# A nanobody against a Shewanella methyltransferase domain

The surface covered by this nanobody was a patch of short strands and neighboring loops, where hydrophobic side chains lay beside a positive charge and exposed backbone groups. It belonged to a methyltransferase type 11 domain-containing protein from Shewanella, and the sequence used may be a single domain of it. Nothing was measured experimentally; all structures and binding effects were computational predictions.

Target sequence: MFNDTKVLVPRSWSQLPNGAQIKASVEQELESWWPKVFGYHMLSLGPLSAELNMPGLPIGRQFSLFDGDGASLRADFNALPIQNGVIDAVVMNMLLEFEHDPYKLLRETDRVLISGGYLFIVGFNPLSPAFIGKALPKYQDKLPWCGRFFTPSRVKDWLGLLGYQVVADERIIHHHLLSEMRSESIWQNALKAWLPGTGSVYLIVARKLETPLTPIHERQKVRQPNWAQAPTAGRTSFKNDTSEHK

Starting nanobody: EVQLVESGGGLVEAGGSLRLSCVASGLTYPPDQMAWFRQVPGQEREFVSHINWDGGSTYYADSVKGRFTISRDNAKNAMYLQMNELKPDDTAVYYCAAVYLLLMSAYEPEYYSFWGQGTQVTVSS

Predicted complex (target, then binder):
């Protein structure tokens, strides 16, 4: 059942169950990556990304973008007011789950990201104990379960269509998130040991490949107007996004 | 905290010239884009000109093109607007704006993060 006309989206880590603990775990996992990320511009997409601490990041111009108070730049994720290829790194946290067209968001992110730039995606893993909340009427309309969870494999497929190299695919938390997350428990450690792919939160790190201004497969398709070996110029790959699942 | 201070406004006769200055303080790095906007009371802010961090990419509103010249000096953290051949229609409060990003659509006031207090330019006929 929908709320009054508003889609419920997270605006702070404090609105998520165990949000502070998840935030800390995400910050810890990302910490080893920051020294590898060089450049002039770091973009934090969305309000949860804006709350992250990024110690050791050697990028001096760090800014957040979302449509709300406190953003460095207030804008729509589907039409970033940023030039092509000027951002060296992008981080997004729990963003794809609450977007109408997550692949369109990724395409716009790709447009602004420089060749060789880093893309960090943190999200909720549906192949995890946390998915139980989507099946329970008590939780299914609450954050984060009211969002659409995408498997890490699905997100990597989208990144592959955009020509990204996935350099990490990790799981951060092995907890159902329906109750308070204490310090590491025997059950969390057992789940991590026996079913490591069931972590409730994933991190995908990808690099935008240094394609020339003439990407071979993209230009070859355009310059050879054959009847359609694939569905039309609208590309079936764009139709594989999860917007039809809402 | 980044602060922008405009100066150089005043009263000038039509056909005259003024040079506006905007000095920024509290900067860690030069802003990627800086711009001038102007506002007549009761109207929305109007884009005048913008300039990128390297000083090489400039753009002007059609109403001021050829008469106004924007420049910047990153060593002084300053931006300038040389206004020549002033017309009574140029009468407004002129605002300095800055942002740490290369904007695709630099004409929109809402995309700028830092603003000055404004300086009045009045052109008598």
């Amino acid at each position: 059942m929908f709320n009054d006309t508003k889609v419920l989206v997270p605006r702070s880590w404090s609105q998520l169950p165990n949000g502070a603990q998840i935030k800390a775990s995400v910050e810890q996992e990302l910490e080893s990556w920051w020294p590898k990320v060089f450049g002039y511009h770091m973009l934090s997409l969305g309000p949860l990304s804006a709350e992250l601490n990024m110690p050791g990041l050697p990028i001096g111009r760090q800014f957040s973008l979302f449509d709300g108070d406190g953003a460095s730049l207030r804008a729509d994720f589907n039409a970033l007011p940023i030039q092509n290829g000027v951002i060296d790194a992008v981080v997004m946290n729990m963003l794809l789950e609450f977007e109408h067209d997550p692949y369109k968001l990724l395409r716009e992110t790709d447009r602004v990201l420089i060749s060789g730039g880093y893309l960090f995606i943190v999200g909720f893993n549906p192949l995890s104990p946390a998915f139980i909340g989507k099946a329970l009427p008590k939780y299914q309309d609450k954050l984060p379960w009211c969002g659409r969870f995408f498997t890490p494999s699905r997100v990597k497929d989208w990144l592959g269509l955009l020509g990204y190299q996935v350099v990490a695919d990790e799981r951060i938390i092995h907890h159902h998130l329906l109750s308070e997350m204490r310090s590491e428990s025997i059950w969390q450690n057992a789940l991590k040991a026996w079913l490591p792919g069931t972590g409730s939160v994933y991190l995908i790190v990808a690099r935008k490949l240094e394609t020339p201004l003439t990407p071979i497969h993209e230009r070859q398709k355009v310059r050879q107007p054959n009847w359609a070996q694939a569905p039309t110029a609208g590309r079936t790959s764009f139709k594989n996004d999860t917007s039809e699942h809402k | 905290e980044v602060q922008l201070v405009e100066s150089g406004g005043g009263l000038v006769e039509a056909g005259g010239s003024l040079r506006l200055s905007c000095v920024a303080s509290g900067l860690t790095y030069p802003p990627d884009q800086m711009a001038w906007f102007r506002q007549v009371p009761g109207q929305e802010r109007e884009f005048v000109s913008h300039i990128n961090w390297d000083g090489g990419s400039t753009y002007y509103a059609d109403s001021v093109k050829g008469r106004f010249t924007i420049s910047r000096d990153n060593a002084k953290n300053a931006m300038y607007l040389q206004m020549n051949e002033l017309k009574p229609d140029d009468t407004a409060v002129y605002y300095c704006a800055a942002v740490y990003l290369l904007l695709m659509s630099a004409y929109e006031p809402e995309y700028y993060s830092f603003w000055g207090q404004g300086t009045q330019v009045t052109v008598s006929s």

Residues are numbered sequentially along each chain, without an antibody numbering scheme.

The starting nanobody used its first and third binding loops, CDR1 and CDR3. Binder residues Y29, D32 and Y100 gathered around target R61. Binder residues 101 to 104 ran along the target loop from P81 to Q83, held by backbone hydrogen bonds and hydrophobic contacts. Each design was made by editing the best binder so far, called the parent.

## CDR3 beside target Q83

The first design, with L to V at position 103, was predicted to be a weaker binder than the parent. Binder L103 had hydrogen-bonded to target Q83 through its backbone. The variant could not be placed reliably on the target, so its contacts were unknown. Valine offers the same backbone groups but is shorter and branches closer to the main chain, which may have disturbed the fit of the loop. The edit was dropped.

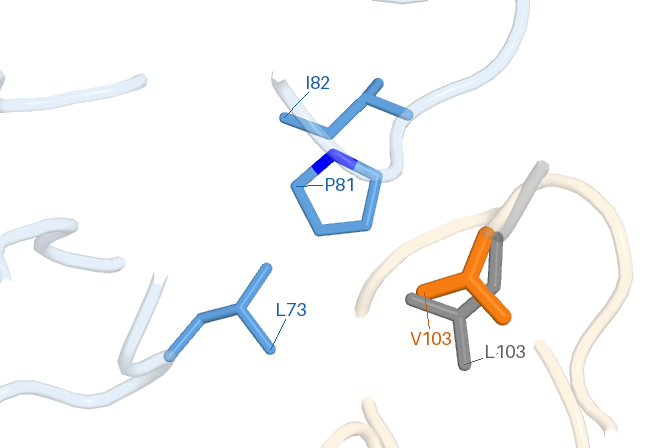
L to V at position 103 near target L73, P81 and I82, with the old side chain gray, the new one orange and target residues blue. Each close-up shows one of several predicted models, with close polar atoms joined by dashes; some don't hold up in repeat predictions, and the text doesn't count them.

## Around target H41 and R61

Given Y to R at position 29 and Y to E at position 100, binding was expected to be about unaltered. Binder Y29 had rested against target G60 and R61, and binder Y100 against that same arginine. In the shifted pose, binder E100 kept this contact and added a salt bridge to target R61 and a backbone hydrogen bond to target H41, which binder L101 now also touched. Binder R29 lay against target Y40 but brought its positive charge close to target R61. Attraction and repulsion may have offset each other, and the parent stayed.

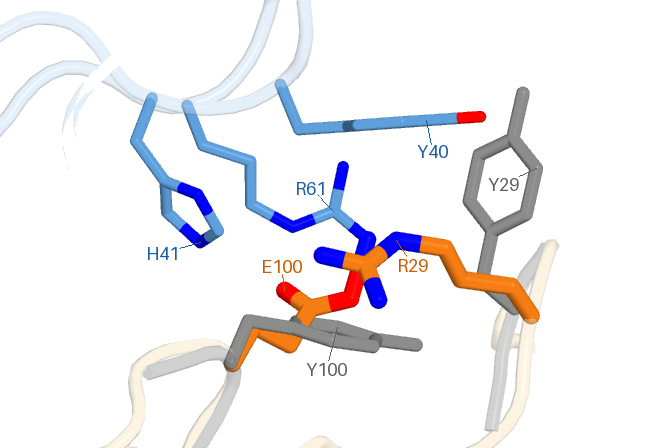
Y to R at position 29 and Y to E at position 100, with target Y40, H41 and R61.

With Y to G at position 100, predicted binding appeared diminished. Glycine removed the ring that had lain against target R61, and no dependable pose emerged. Since glutamate had been tolerated in the paired design, the position may have needed a side chain long enough to reach the target, aromatic or otherwise. Tyrosine was retained.

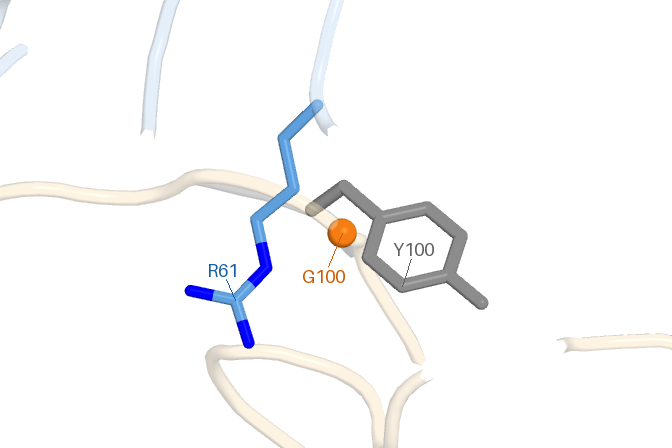
Y to G at position 100, with target R61.

For D to S at position 32 together with Y to S at position 100, predicted affinity declined from the parent's. Binder D32 had hydrogen-bonded to target H41 and formed a salt bridge with target R61, the residue that binder Y100 also leaned on. The variant's placement was uncertain. Short, neutral serines probably replaced neither the charge nor the ring, though the loss could not be assigned to either edit alone. Neither was kept.

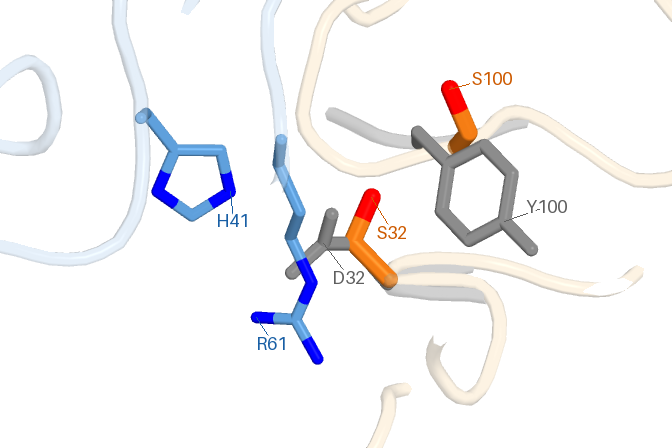
D to S at position 32 and Y to S at position 100, with target H41 and R61.

## CDR3 across target F63 and I82

If tested, the design with L to G at position 101 and M to L at position 104 would be expected to come out far ahead of the parent. Binder L101 had pressed against target F63 and I82, whereas glycine only grazed F63. Binder L104 preserved methionine's backbone hydrogen bond to target P81 and its contacts with P81 and I82, but no longer reached target R111.

The pose also shifted: binder Y29 gained a hydrogen bond to the backbone of target Q62, and binder W53 met target Y40 and H41. Removing bulk may have let the nanobody settle more favorably, although this design could not separate the two edits. Both were carried forward in the new parent.

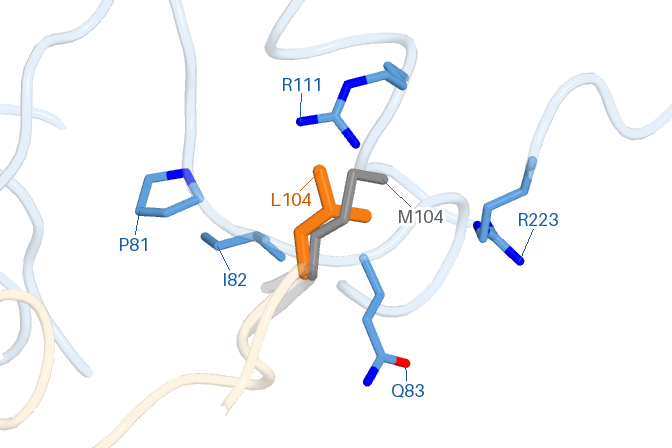
M to L at position 104, with target P81, I82, Q83 and R111.

## CDR2 and the middle of CDR3

Set against this parent, the variant with N to S at position 52 was predicted to be a far weaker binder. Binder N52, in CDR2, had made no consistent contact with the target, and the variant had no reliable pose, so contacts did not explain the loss. Asparagine may have supported the loop carrying binder W53. The edit was dropped.

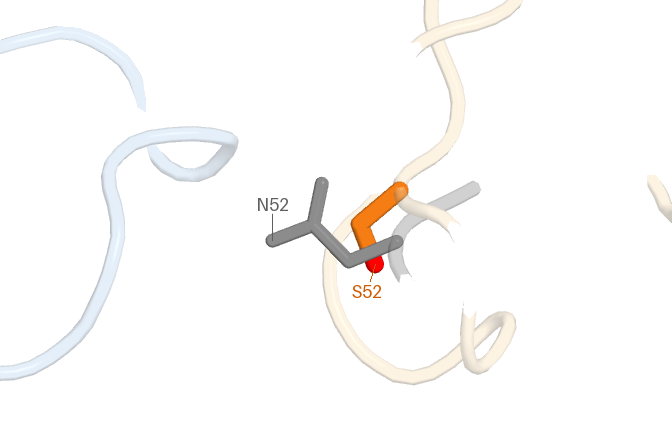
N to S at position 52, with no target residue close enough to be drawn.

Given L to P at position 102, the prediction was for essentially unchanged binding. Binder L102 had touched target H41, Q83 and V86, while proline touched target H41, F63, V86 and I87. The backbone hydrogen bond with target Q83 survived, presumably through proline's carbonyl, since it has no amide hydrogen. As the pose shifted, however, binder W53 lost target Y40 and H41. The gains and losses may have balanced, and leucine stayed.

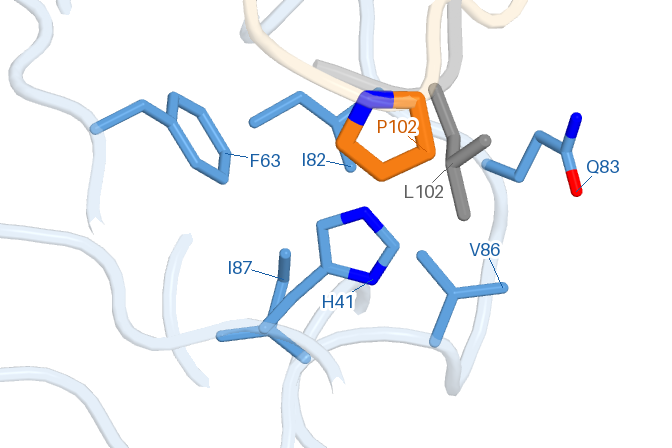
L to P at position 102, with target H41, F63, Q83, V86 and I87.

In the presence of S to R at position 105, computed binding appeared enhanced. Neither serine nor arginine held a steady contact with the target, so direct contacts offered no explanation. The pose shifted, and an effect on loop shape or longer-range electrostatics was possible. This design became the parent.

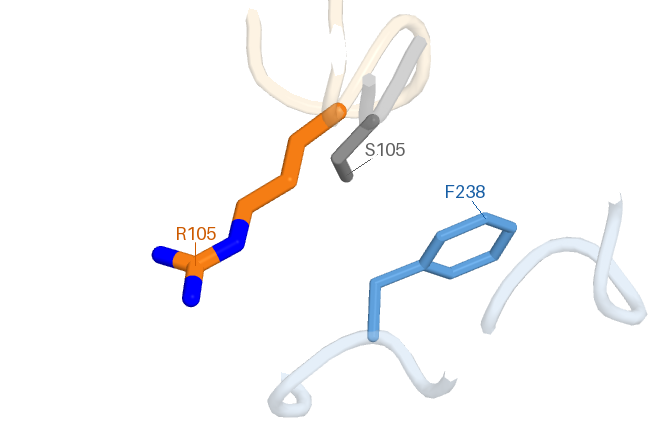
S to R at position 105, with target F238.

When N to S at position 52 was made in this new parent, predicted affinity declined. This time the variant had a shifted pose, but neither asparagine nor serine engaged the target consistently. A loss in both backgrounds suggested that binder N52 mattered to the nanobody's own structure, and it was retained.

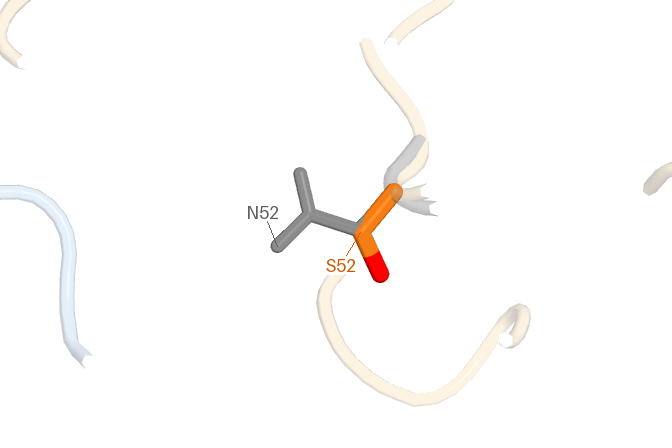
N to S at position 52 in the parent carrying R105, with no target residue near enough to show.

## The flanks of CDR3

The design with A to P at position 106 was predicted to come out ahead of the parent. Alanine had made no lasting contact, whereas proline, in a shifted pose, lay against W227 in a target helix. Proline rings pack well on aromatic faces and also restrict the backbone, and either property could have helped. The edit was carried forward.

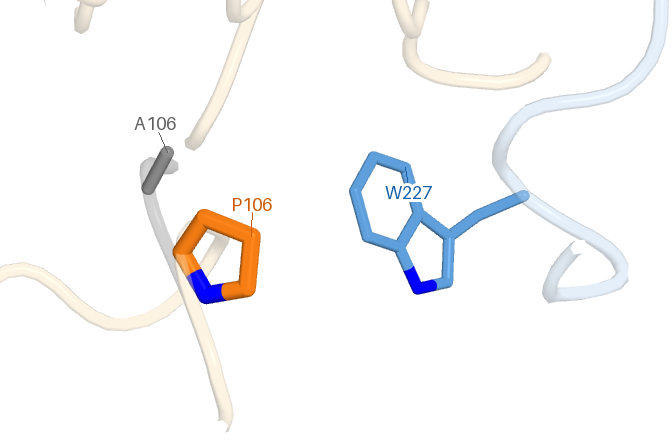
A to P at position 106, with target W227.

The variant with V to A at position 99 was computed to be a far weaker binder than the parent. Binder V99 had only brushed target S72 and L73, yet the alanine variant could not be placed with confidence. Such light contacts hardly accounted for so large a loss, and valine may instead have braced the base of CDR3. The parent stayed.

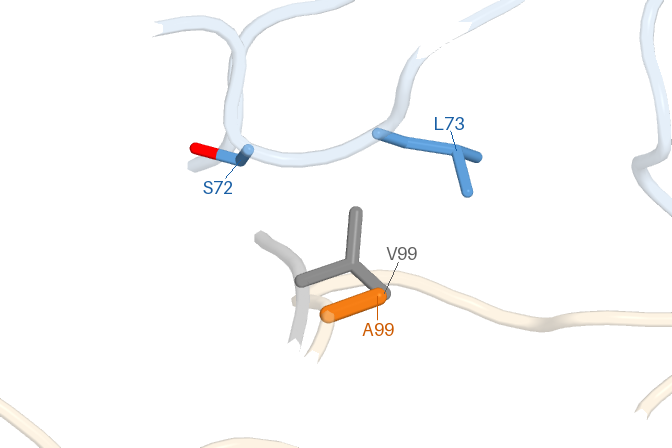
V to A at position 99, with target S72 and L73.

Given Y to V at position 107, binding was expected to remain about the same. Binder Y107 had rested on target W227, and with valine the pose shifted and that contact lapsed. It apparently contributed little, perhaps because binder P106 already engaged the same tryptophan. The edit was not kept.

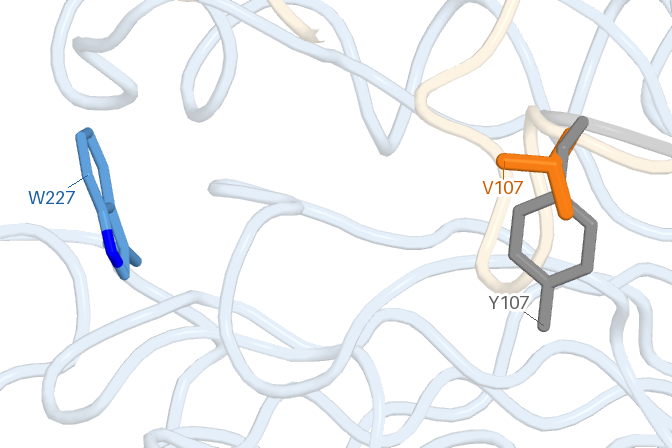
Y to V at position 107, with target W227.

## The target strand at Q62 and F63

With G to L at position 101, predicted binding appeared greatly diminished. Where glycine had only grazed target F63, the restored leucine again pressed on target F63 and I82, and the nanobody took a different pose. This reversal isolated one of the earlier paired edits and showed that glycine mattered in this parent. Leucine probably acted as a wedge, making local contacts at the expense of the overall fit. Glycine stayed.

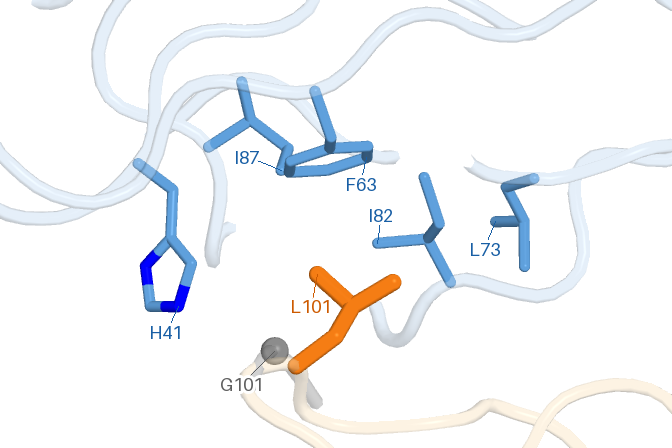
G to L at position 101, with target H41, F63, L73, I82 and I87.

For Y to F at position 29, predicted affinity fell below the parent's. Both rings lay against target R61 and Q62, but phenylalanine lacked the hydroxyl that had hydrogen-bonded to the backbone of target Q62, and the pose shifted. That bond probably helped anchor CDR1. Arginine had been tolerated here earlier, but alongside another edit and in a parent without this bond. Tyrosine was retained.

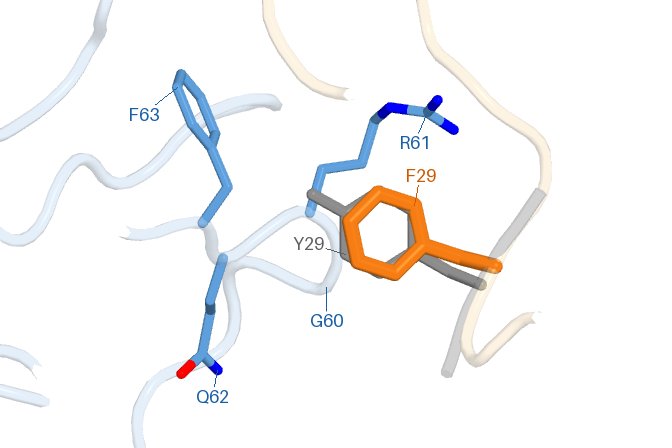
Y to F at position 29, with target G60, R61, Q62 and F63.

## CDR3 near target W227 and L73

If tested, Y to D at position 107 would be expected to come out level with the parent. Aspartate, like valine, gave up tyrosine's contact with target W227 as the pose shifted. Tolerance of both a hydrophobic and a charged replacement suggested a permissive position. The parent was unchanged.

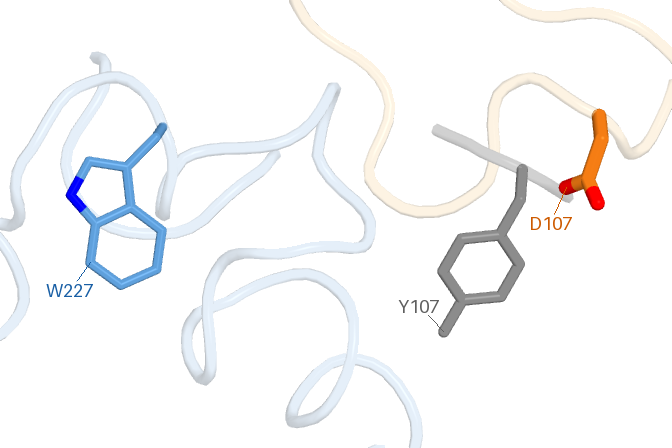
Y to D at position 107, with target W227.

Set against the parent, the variant with V to Y at position 99 was predicted to bind far more weakly. Valine had made only glancing contact with target S72 and L73, and tyrosine gave no trustworthy pose to compare. Since both smaller and larger side chains did badly, valine may have filled a snug space that alanine left hollow and tyrosine crowded. The edit was dropped.

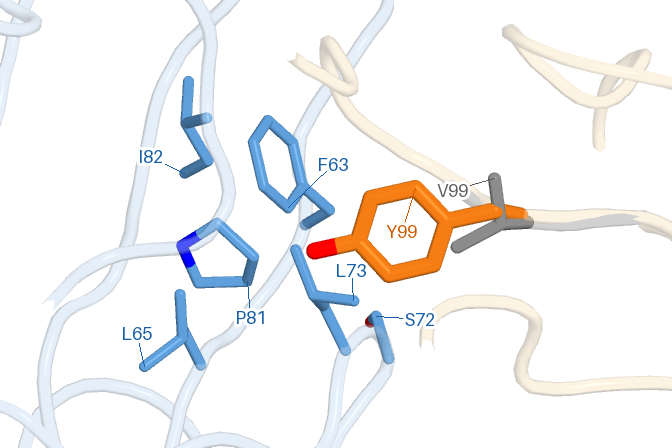
V to Y at position 99, with target F63, S72, L73, P81 and I82.

## The whole interface

The best design overall carried L to G at position 101, M to L at position 104, S to R at position 105 and A to P at position 106. It was predicted to bind far better than the starting nanobody, and its interface was modelled with confidence.

Final nanobody: EVQLVESGGGLVEAGGSLRLSCVASGLTYPPDQMAWFRQVPGQEREFVSHINWDGGSTYYADSVKGRFTISRDNAKNAMYLQMNELKPDDTAVYYCAAVYGLLLRPYEPEYYSFWGQGTQVTVSS

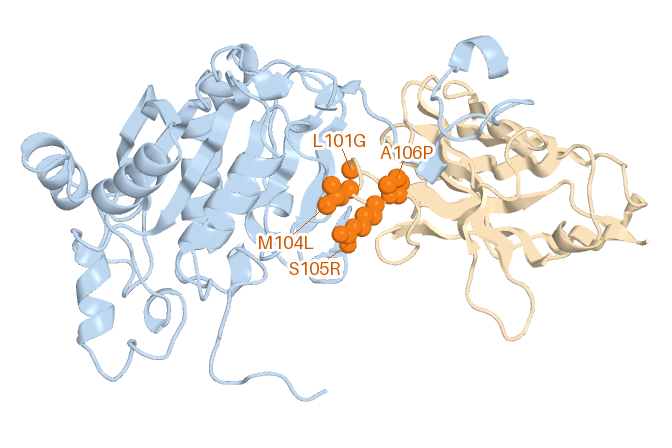
The final complex, with the target pale blue, the binder pale orange and the side chains that differ from the start as orange spheres.

Around target H41, R61 and Q62, the predictions favored a binder with tyrosine at 29, its hydroxyl reaching the target backbone. An acidic residue at 32 and an aromatic one at 53 completed this patch, though neither was edited alone. Along the target loop from P81 to Q83, binder positions 102 to 104 supplied backbone hydrogen bonds. Leucine suited all of them, and proline was tolerated at 102.

Elsewhere in the binder, the predictions favored glycine at 101, proline at 106 against target W227, and a long side chain at 100, where tyrosine ended up against target F63 and S72. They also favored valine at 99, asparagine at 52 and arginine at 105, despite little or no direct contact, while position 107 accepted varied chemistry. They weighed most heavily against leucine at 101, alanine or tyrosine at 99 and serine at 52, and also against valine at 103, glycine at 100, paired serines at 32 and 100, and phenylalanine at 29.